# Tuning a minibinder against holo-[acyl-carrier-protein] synthase

The target is holo-[acyl-carrier-protein] synthase from a Schekmanbacteria bacterium, possibly just one domain of it. The binder is a 67-residue miniprotein.

Target sequence: MSICGIGIDHIDIAKFKSVLEKRRERFIKRIFTEKERELAGQKNFLMTLAGRYVSKEAVFKALSPAKNSGISWKDIEVLNEESGTPIVTLYGKALELFNEKNMKKIFISISHTNTCAFAMVVVEKD

Starting binder: QSVLFDLSKLILSSPEDRRAVAGALLSLKDRGVDRIFVRDSEGREQEVRNEEEVIAFLRRLLRAAQQ

Structure prediction before any mutation:
Amino acid sequence: MSICGIGIDHIDIAKFKSVLEKRRERFIKRIFTEKERELAGQKNFLMTLAGRYVSKEAVFKALSPAKNSGISWKDIEVLNEESGTPIVTLYGKALELFNEKNMKKIFISISHTNTCAFAMVVVEKD
Amino acid sequence: QSVLFDLSKLILSSPEDRRAVAGALLSLKDRGVDRIFVRDSEGREQEVRNEEEVIAFLRRLLRAAQQ
């Protein structure tokens, strides 16, 4: 197994909150899958969505797509295993790229402070 | 200003891969993070301050996984 992609990103939670307050329904529906929105509705809505937003950014960077890849926000879904550990599922053009590059495994870790959410993604191939 | 990453499942056998992850992790200090903490497979948390400390941590994860 060897690393073929790394992505790290962060987002300011106060700024994210401001965007949600202005464009709540349309922005949320464009960015997040139904399952991600359901997950956020269960606990800590703001932090859950911020964590998913930054996770999608980090995954996108780790996939290292060419310009105009056609990858949409909903092609990258971040939910939890029963343990609470985050897990990434790819769809559409993101899944196609993942397979085309012979990628095998996505590792993700999500963290936050009082002011920021962070995600680190490592993609492995074999 | 402090972040914690659970890296318990990140098993990297290649020295180059460990260096790449260390660089990526430490780049967070350029984005306003003061202290970075990492958690191993036993739930132990430690601060990592530089490349050498991250690499040592990742090598310890690898050794633990091989047991």

The site consists mostly of β-strands. The binder's first strand runs alongside one of them, with binder L4 and D6 making backbone hydrogen bonds to target S111 and S109. The loop and helix that follow cover a largely hydrophobic surface formed by target I3, I6, I8, F107, F118, M120 and V122.

All structures and binding changes here are computed predictions, not lab measurements. Each mutant is built from and compared with the parent, meaning the best design so far.

## F5L + D6R

As far as binding the target goes, F5L + D6R is predicted to be highly detrimental. In the parent, binder F5 rests against target S109, S111 and M120, while binder D6 makes a backbone hydrogen bond to target S109. The mutant has no reliable bound arrangement. Leucine may fill the ring's space poorly, but the charge reversal next door could also be responsible.

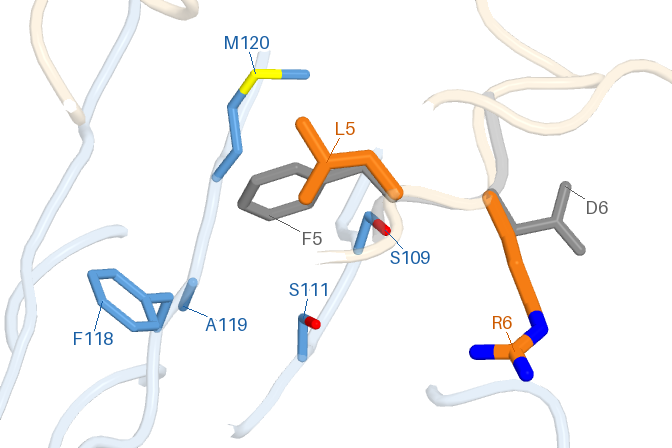
F5L + D6R laid onto the parent's pose, with old side chains gray, new ones orange, and target residues including S109, S111 and M120 blue. The close-ups each come from a single predicted structure, whose polar contacts are dashed; a bond that most other predictions lack is treated as absent in the text.

## K9P

Relative to the parent, K9P weakens the modelled association with the target. Binder K9 sits in the loop after the first strand and only grazes target E81, T85 and F107, yet with proline the binder's placement becomes uncertain. Proline restricts the backbone and removes a positive charge, so either loop shape or attraction to target E81 may matter.

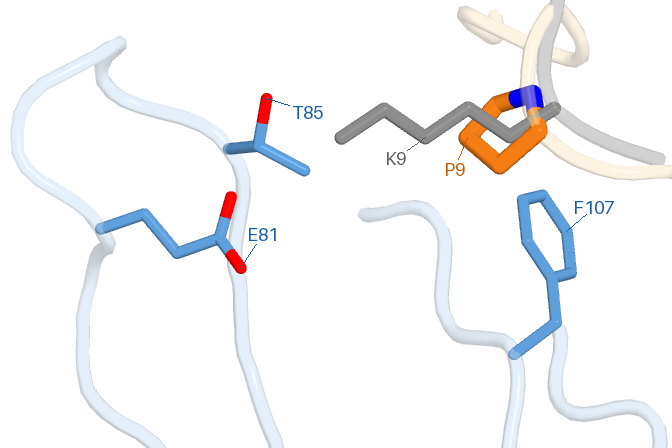
K9P beside target E81, T85 and F107.

## F5K + L12N

With F5K + L12N, the binder's predicted affinity falls steeply. Binder F5 normally covers target S109, S111 and M120, and binder L12 leans on target I3. Both become polar, and no convincing complex emerges. Burying a charged lysine against methionine is probably costly, though its effect can't be separated from the asparagine's.

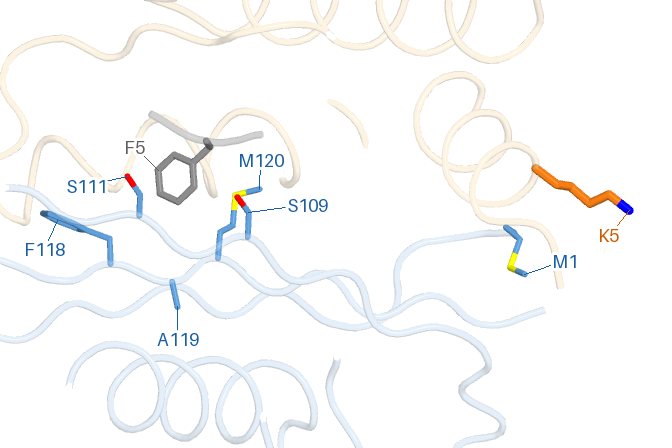
F5K overlaid on the parent's pose, near target S109, S111, F118 and M120.

## L4A + L7E

For target binding, L4A + L7E is expected to be very harmful. Binder L4 bonds to target S111 through its backbone, which alanine could in principle still do. Binder L7, in the loop, lies against target F107, and an aromatic face is a poor partner for glutamate. That makes L7E the likelier culprit, but the mutant's position is too uncertain to check.

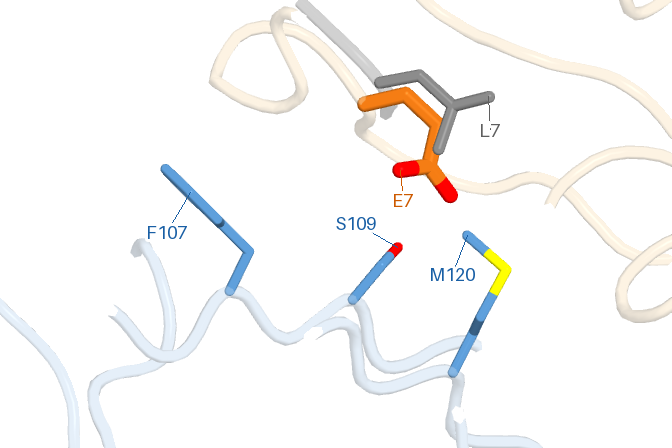
L7E with target F107, S109 and M120.

## V38L + A56G

Compared with the parent, V38L + A56G strengthens the predicted association. Position 38 is in the binder's second strand and position 56 in its second helix, and neither touches the target consistently, before or after.

Elsewhere, binder Q1 gains packing against target T113, and binder R31 forms a salt bridge with target D9. A small adjustment within the binder's fold could be responsible, although the contacts don't show how. This mutant becomes the parent.

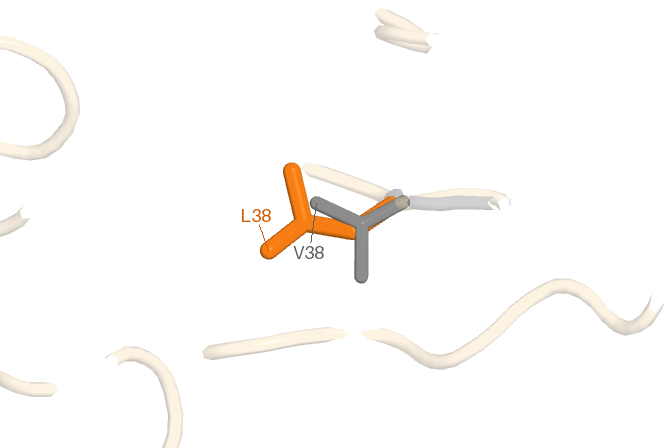
V38L, with no target residue close enough to draw.

## V3A + L10P

When V3A + L10P is made, computed affinity slips. Both positions keep their partners: binder A3 still meets target F118, and binder P10 still meets target F107 and V122.

The surroundings rearrange, however. Binder F5 trades target S111 for A119, binder I11 gains a backbone hydrogen bond to target E124, and binder V21 settles on target M120. Meanwhile binder Q1 loses its packing on target T113, and binder L7 comes off target F107. The new contacts apparently don't make up for what is lost.

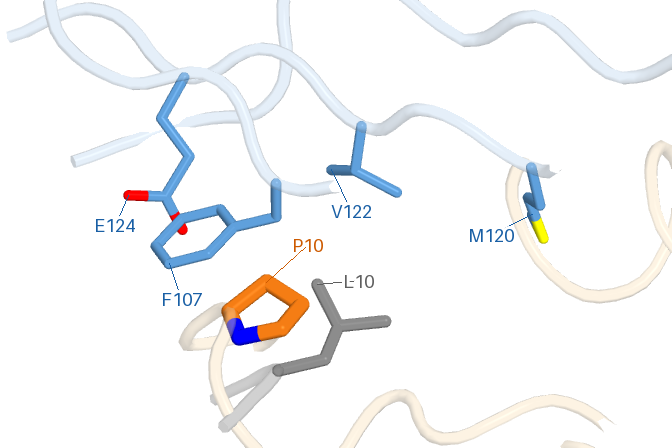
L10P among target F107, M120, V122 and E124.

## L25D

In terms of predicted binding, L25D is severely detrimental. Binder L25 projects from the first helix onto target M120, in the middle of the hydrophobic surface. With aspartate there, the binder finds no dependable position. The likely reason is that a buried carboxylate gives up its water and gets nothing comparable from methionine.

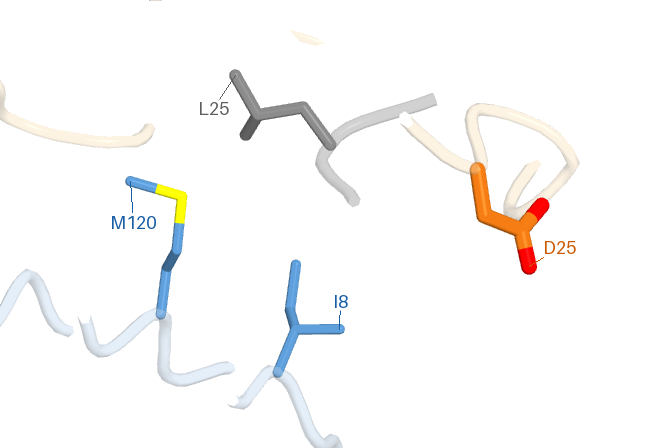
L25D placed on the parent's pose, next to target I8 and M120.

## Q1L + F5L

Against the parent, Q1L + F5L loosens the modelled association. Binder Q1 touches target T113 and C116 and hydrogen-bonds to target T115. Leucine's side chain cannot make that bond, and it lies against target C116 and F118 instead.

Binder F5 spans target S109, S111, F118 and M120, whereas its replacement only skims the two serines. The salt bridge from binder R31 to target D9 also disappears. Either mutation could contribute, but leucine looks like an incomplete substitute for the ring.

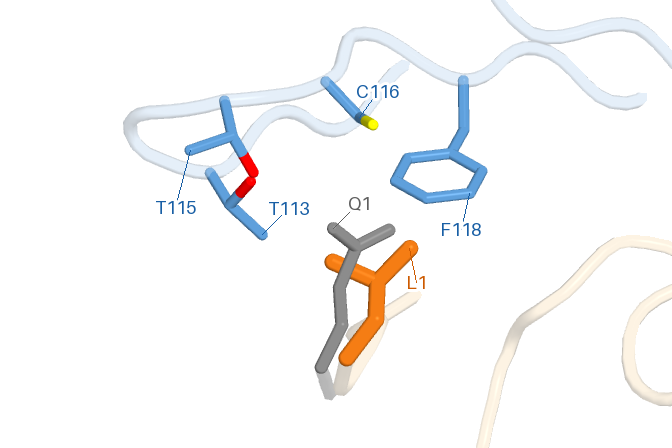
Q1L near target T113, T115, C116 and F118.

## L10F

With L10F, expected affinity drops sharply. Binder L10 reaches from the loop to target F107 and V122, and the phenylalanine version cannot be placed with confidence. Since the new residue is also hydrophobic, the trouble is probably shape: a broad, rigid ring may not fit where a branched leucine does.

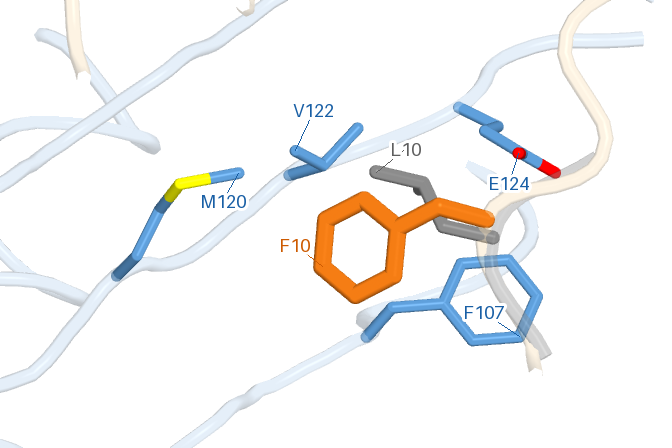
L10F with target F107, M120, V122 and E124.

## G56A

As far as binding goes, G56A is predicted to be neutral. Neither residue makes lasting contact with the target from the binder's second helix. Restoring alanine leaves V38L as the only difference from the start, which suggests that V38L accounts for the earlier gain. The parent stays as it is, with G56.

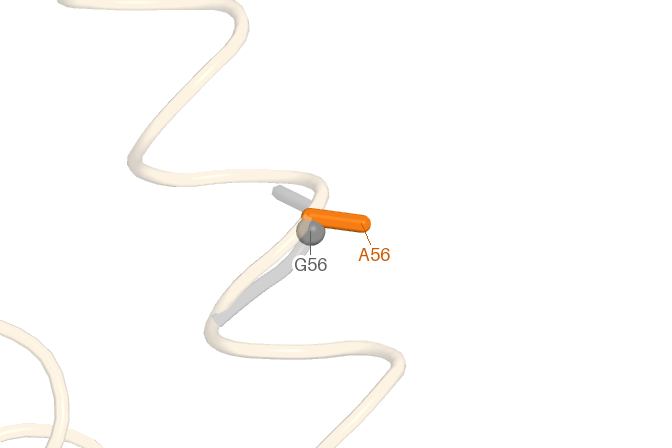
G56A, with no target residue near enough to show.

## F5W + V21D

Relative to the parent, F5W + V21D greatly weakens the computed association. Tryptophan adds bulk where binder F5 already meets target S109, S111, F118 and M120. Binder V21, on the first helix, lightly brushes target I3, I6, M120 and V122, all unwelcoming neighbours for aspartate. No clear binding mode remains, and crowding, buried charge or both could explain it.

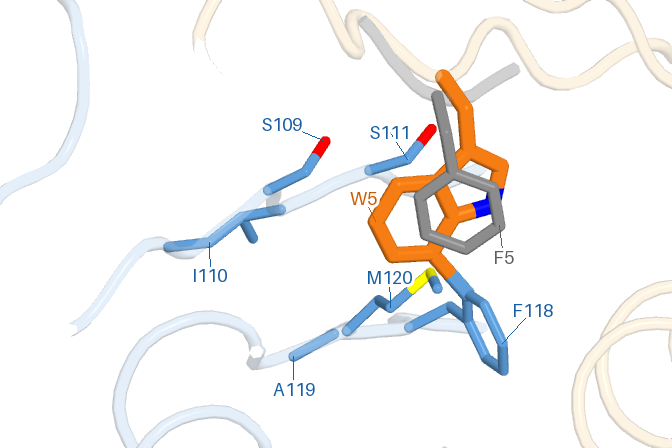
F5W against target residues including S109, S111, F118 and M120.

## V3I + D6E

Once V3I + D6E is made, predicted affinity plunges. In the parent, binder V3 sits on target F118 and binder D6 has its backbone bond to target S109. Each side chain grows by just one carbon and keeps its character, yet the complex is no longer well defined. The strand may have little room to spare, but the contacts don't explain so large a loss.

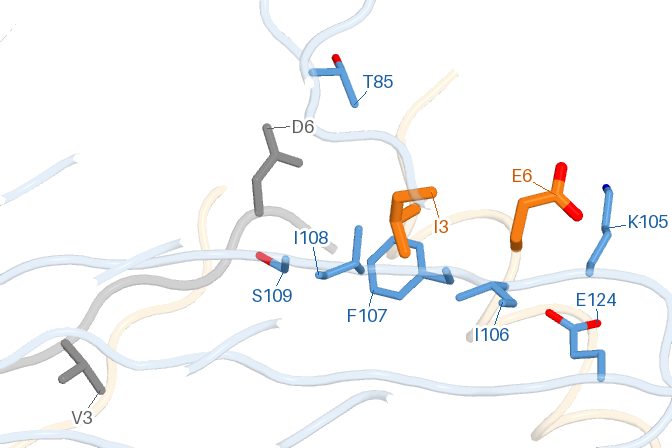
V3I + D6E superimposed on the parent's pose, with target residues including T85, F107 and S109.

## L4D + F5K

For binding, L4D + F5K is modelled as strongly detrimental. Binder L4 supplies the backbone bond to target S111, and binder F5 covers the adjoining patch, including target F118 and M120. With both positions charged, the binder has no trustworthy placement. Both mutants containing F5K fare very badly, which fits a need for a nonpolar side chain here, though neither tests it alone.

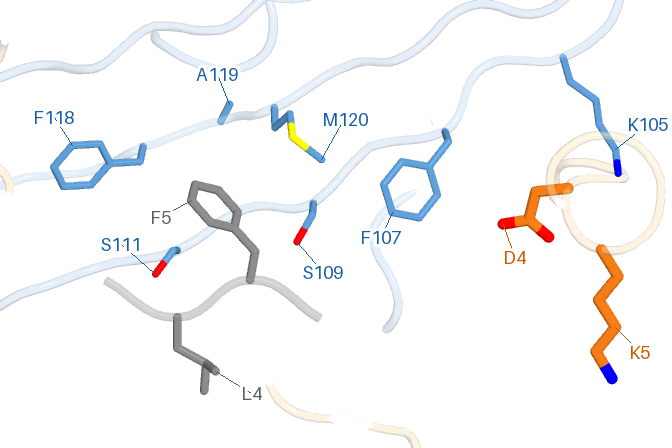
L4D + F5K laid onto the parent's pose, near target S109, S111, F118 and M120.

## L10Y

Compared with the parent, L10Y leaves the predicted association far weaker. The leucine's contacts with target F107 and V122 give way to an unresolved interface. Tyrosine brings phenylalanine's bulk plus a hydroxyl that needs a partner, so the result supports the idea that an aromatic ring fits this spot poorly.

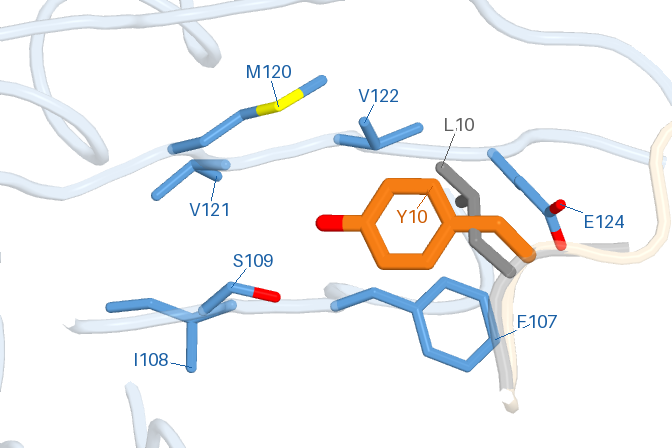
L10Y surrounded by target residues including F107, M120, V122 and E124.

## L10M

With L10M, modelled affinity tumbles. Methionine is flexible, hydrophobic and close to leucine in size, yet it yields no reliable fit against target F107 and V122. Bulk alone therefore can't explain this position. Taken with the other substitutions here, the result points to a preference for leucine's particular branched shape.

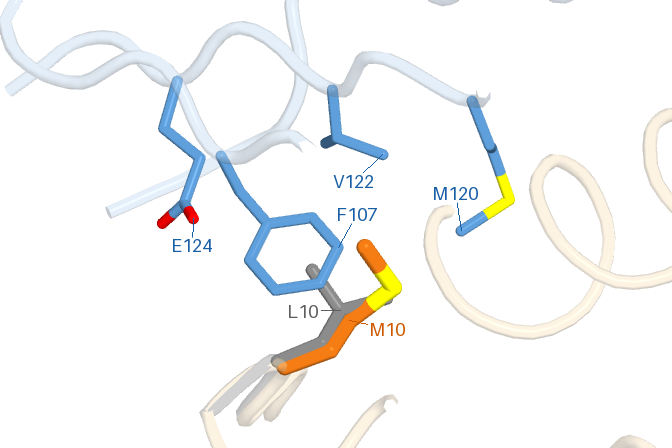
L10M overlaid on the parent's pose, beside target F107, M120, V122 and E124.

## V21L

As for binding the target, V21L is predicted to be very damaging. Binder V21 makes only glancing contact with target I3, I6, M120 and V122, so there might seem to be room for more. With leucine, though, the bound position becomes doubtful. A longer side chain may push the helix off the target or disturb the binder's own packing. Light contact need not mean empty space.

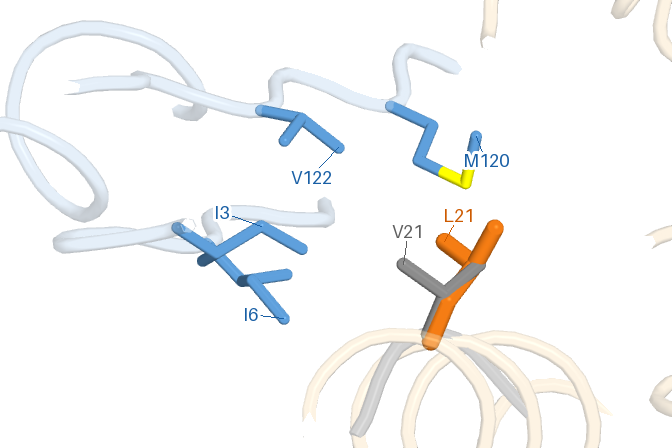
V21L set on the parent's pose, facing target I3, I6, M120 and V122.

## D17Y

Relative to the parent, D17Y weakens the expected association. Binder D17, in the first helix, touches target I3 and hydrogen-bonds to its backbone. Tyrosine bonds instead to the backbones of target S2 and K125, and lies against target S2, I3 and E124.

Binder V21 gains packing on target M120, but binder Q1 and L12 lose theirs on target T113 and I3, respectively. The short aspartate may hold the helix in a position that better suits the rest of the interface.

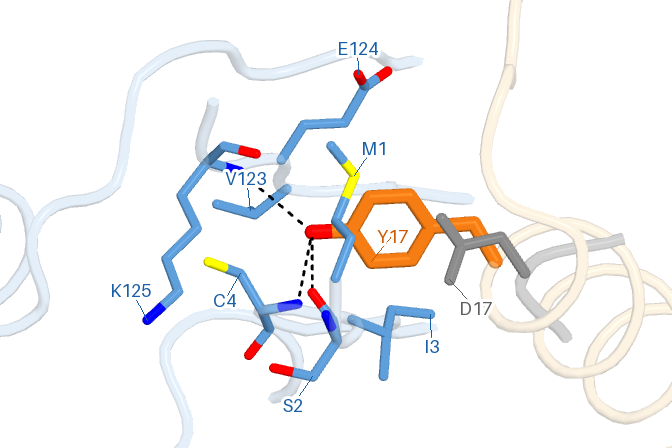
D17Y near target residues including S2, I3, E124 and K125.

## L12V

With L12V, predicted affinity climbs substantially. Binder L12 rests on target I3 from the loop, whereas the shorter valine hardly reaches it. Farther away, binder Q1 shifts its packing from target T113 to F118.

The local contacts don't explain the gain. Perhaps the smaller, β-branched residue lets the loop and strand seat more comfortably. The mutation is kept.

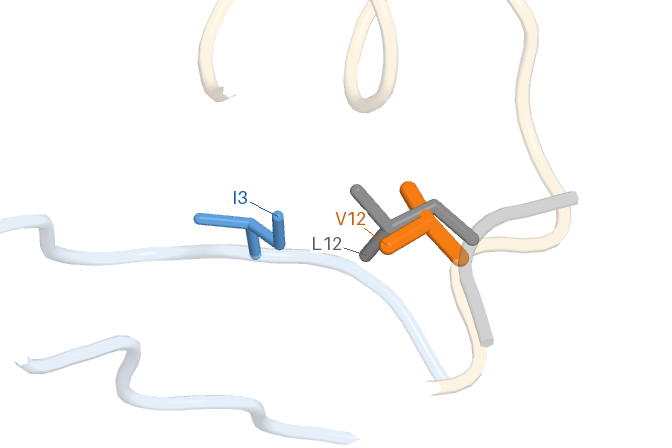
L12V beside target I3.

## The best design: L12V + V38L + A56G

The best design carries these three mutations and is predicted to bind far better than the start, with a confidently modelled interface.

Final binder: QSVLFDLSKLIVSSPEDRRAVAGALLSLKDRGVDRIFLRDSEGREQEVRNEEEVIGFLRRLLRAAQQ

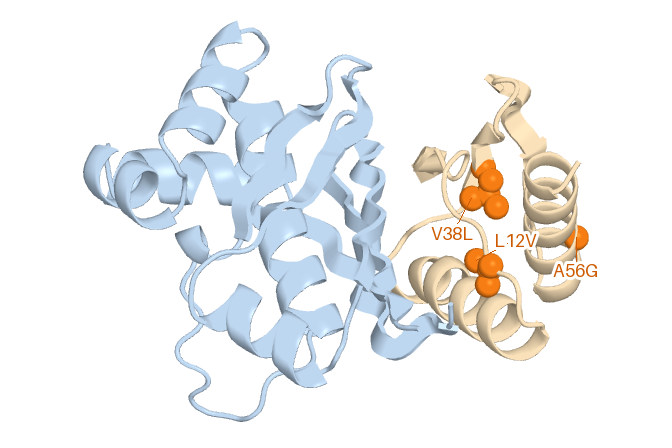
The final complex, with the target pale blue, the binder pale orange and the side chains that differ from the start as orange spheres.

## What this target wants from a binder

The predictions favor a strand that pairs with the target's, through backbone bonds from binder L4 and D6 to target S111 and S109. Binder V3 covers target F118, and binder F5 spreads across both serines and target F118 and M120. Phenylalanine is the safest choice at position 5, though it is only ever replaced alongside another mutation.

Beside the strand, they favor closely fitted aliphatic side chains: binder L7 on target F107 and M120, binder L10 on target F107 and V122, and binder L25 on target M120. The case for leucine is strongest at position 10. Binder L28 and V33 add further cover on target F118 but are untested. Valine is preferred over leucine at binder positions 12 and 21, while leucine at 38 appears to help from outside the interface.

Polar contacts line the edges. Binder Q1 hydrogen-bonds to target T113, binder K9 forms a salt bridge with target E81, and binder D17 and R31 bond to the backbones of target I3 and I8.

The predictions argue against charges facing the hydrophobic surface, proline in the binder's contact loop, and larger side chains at binder positions 10, 17 and 21. Even a conservative swap can be costly here, so fit appears to matter more than added hydrophobic bulk.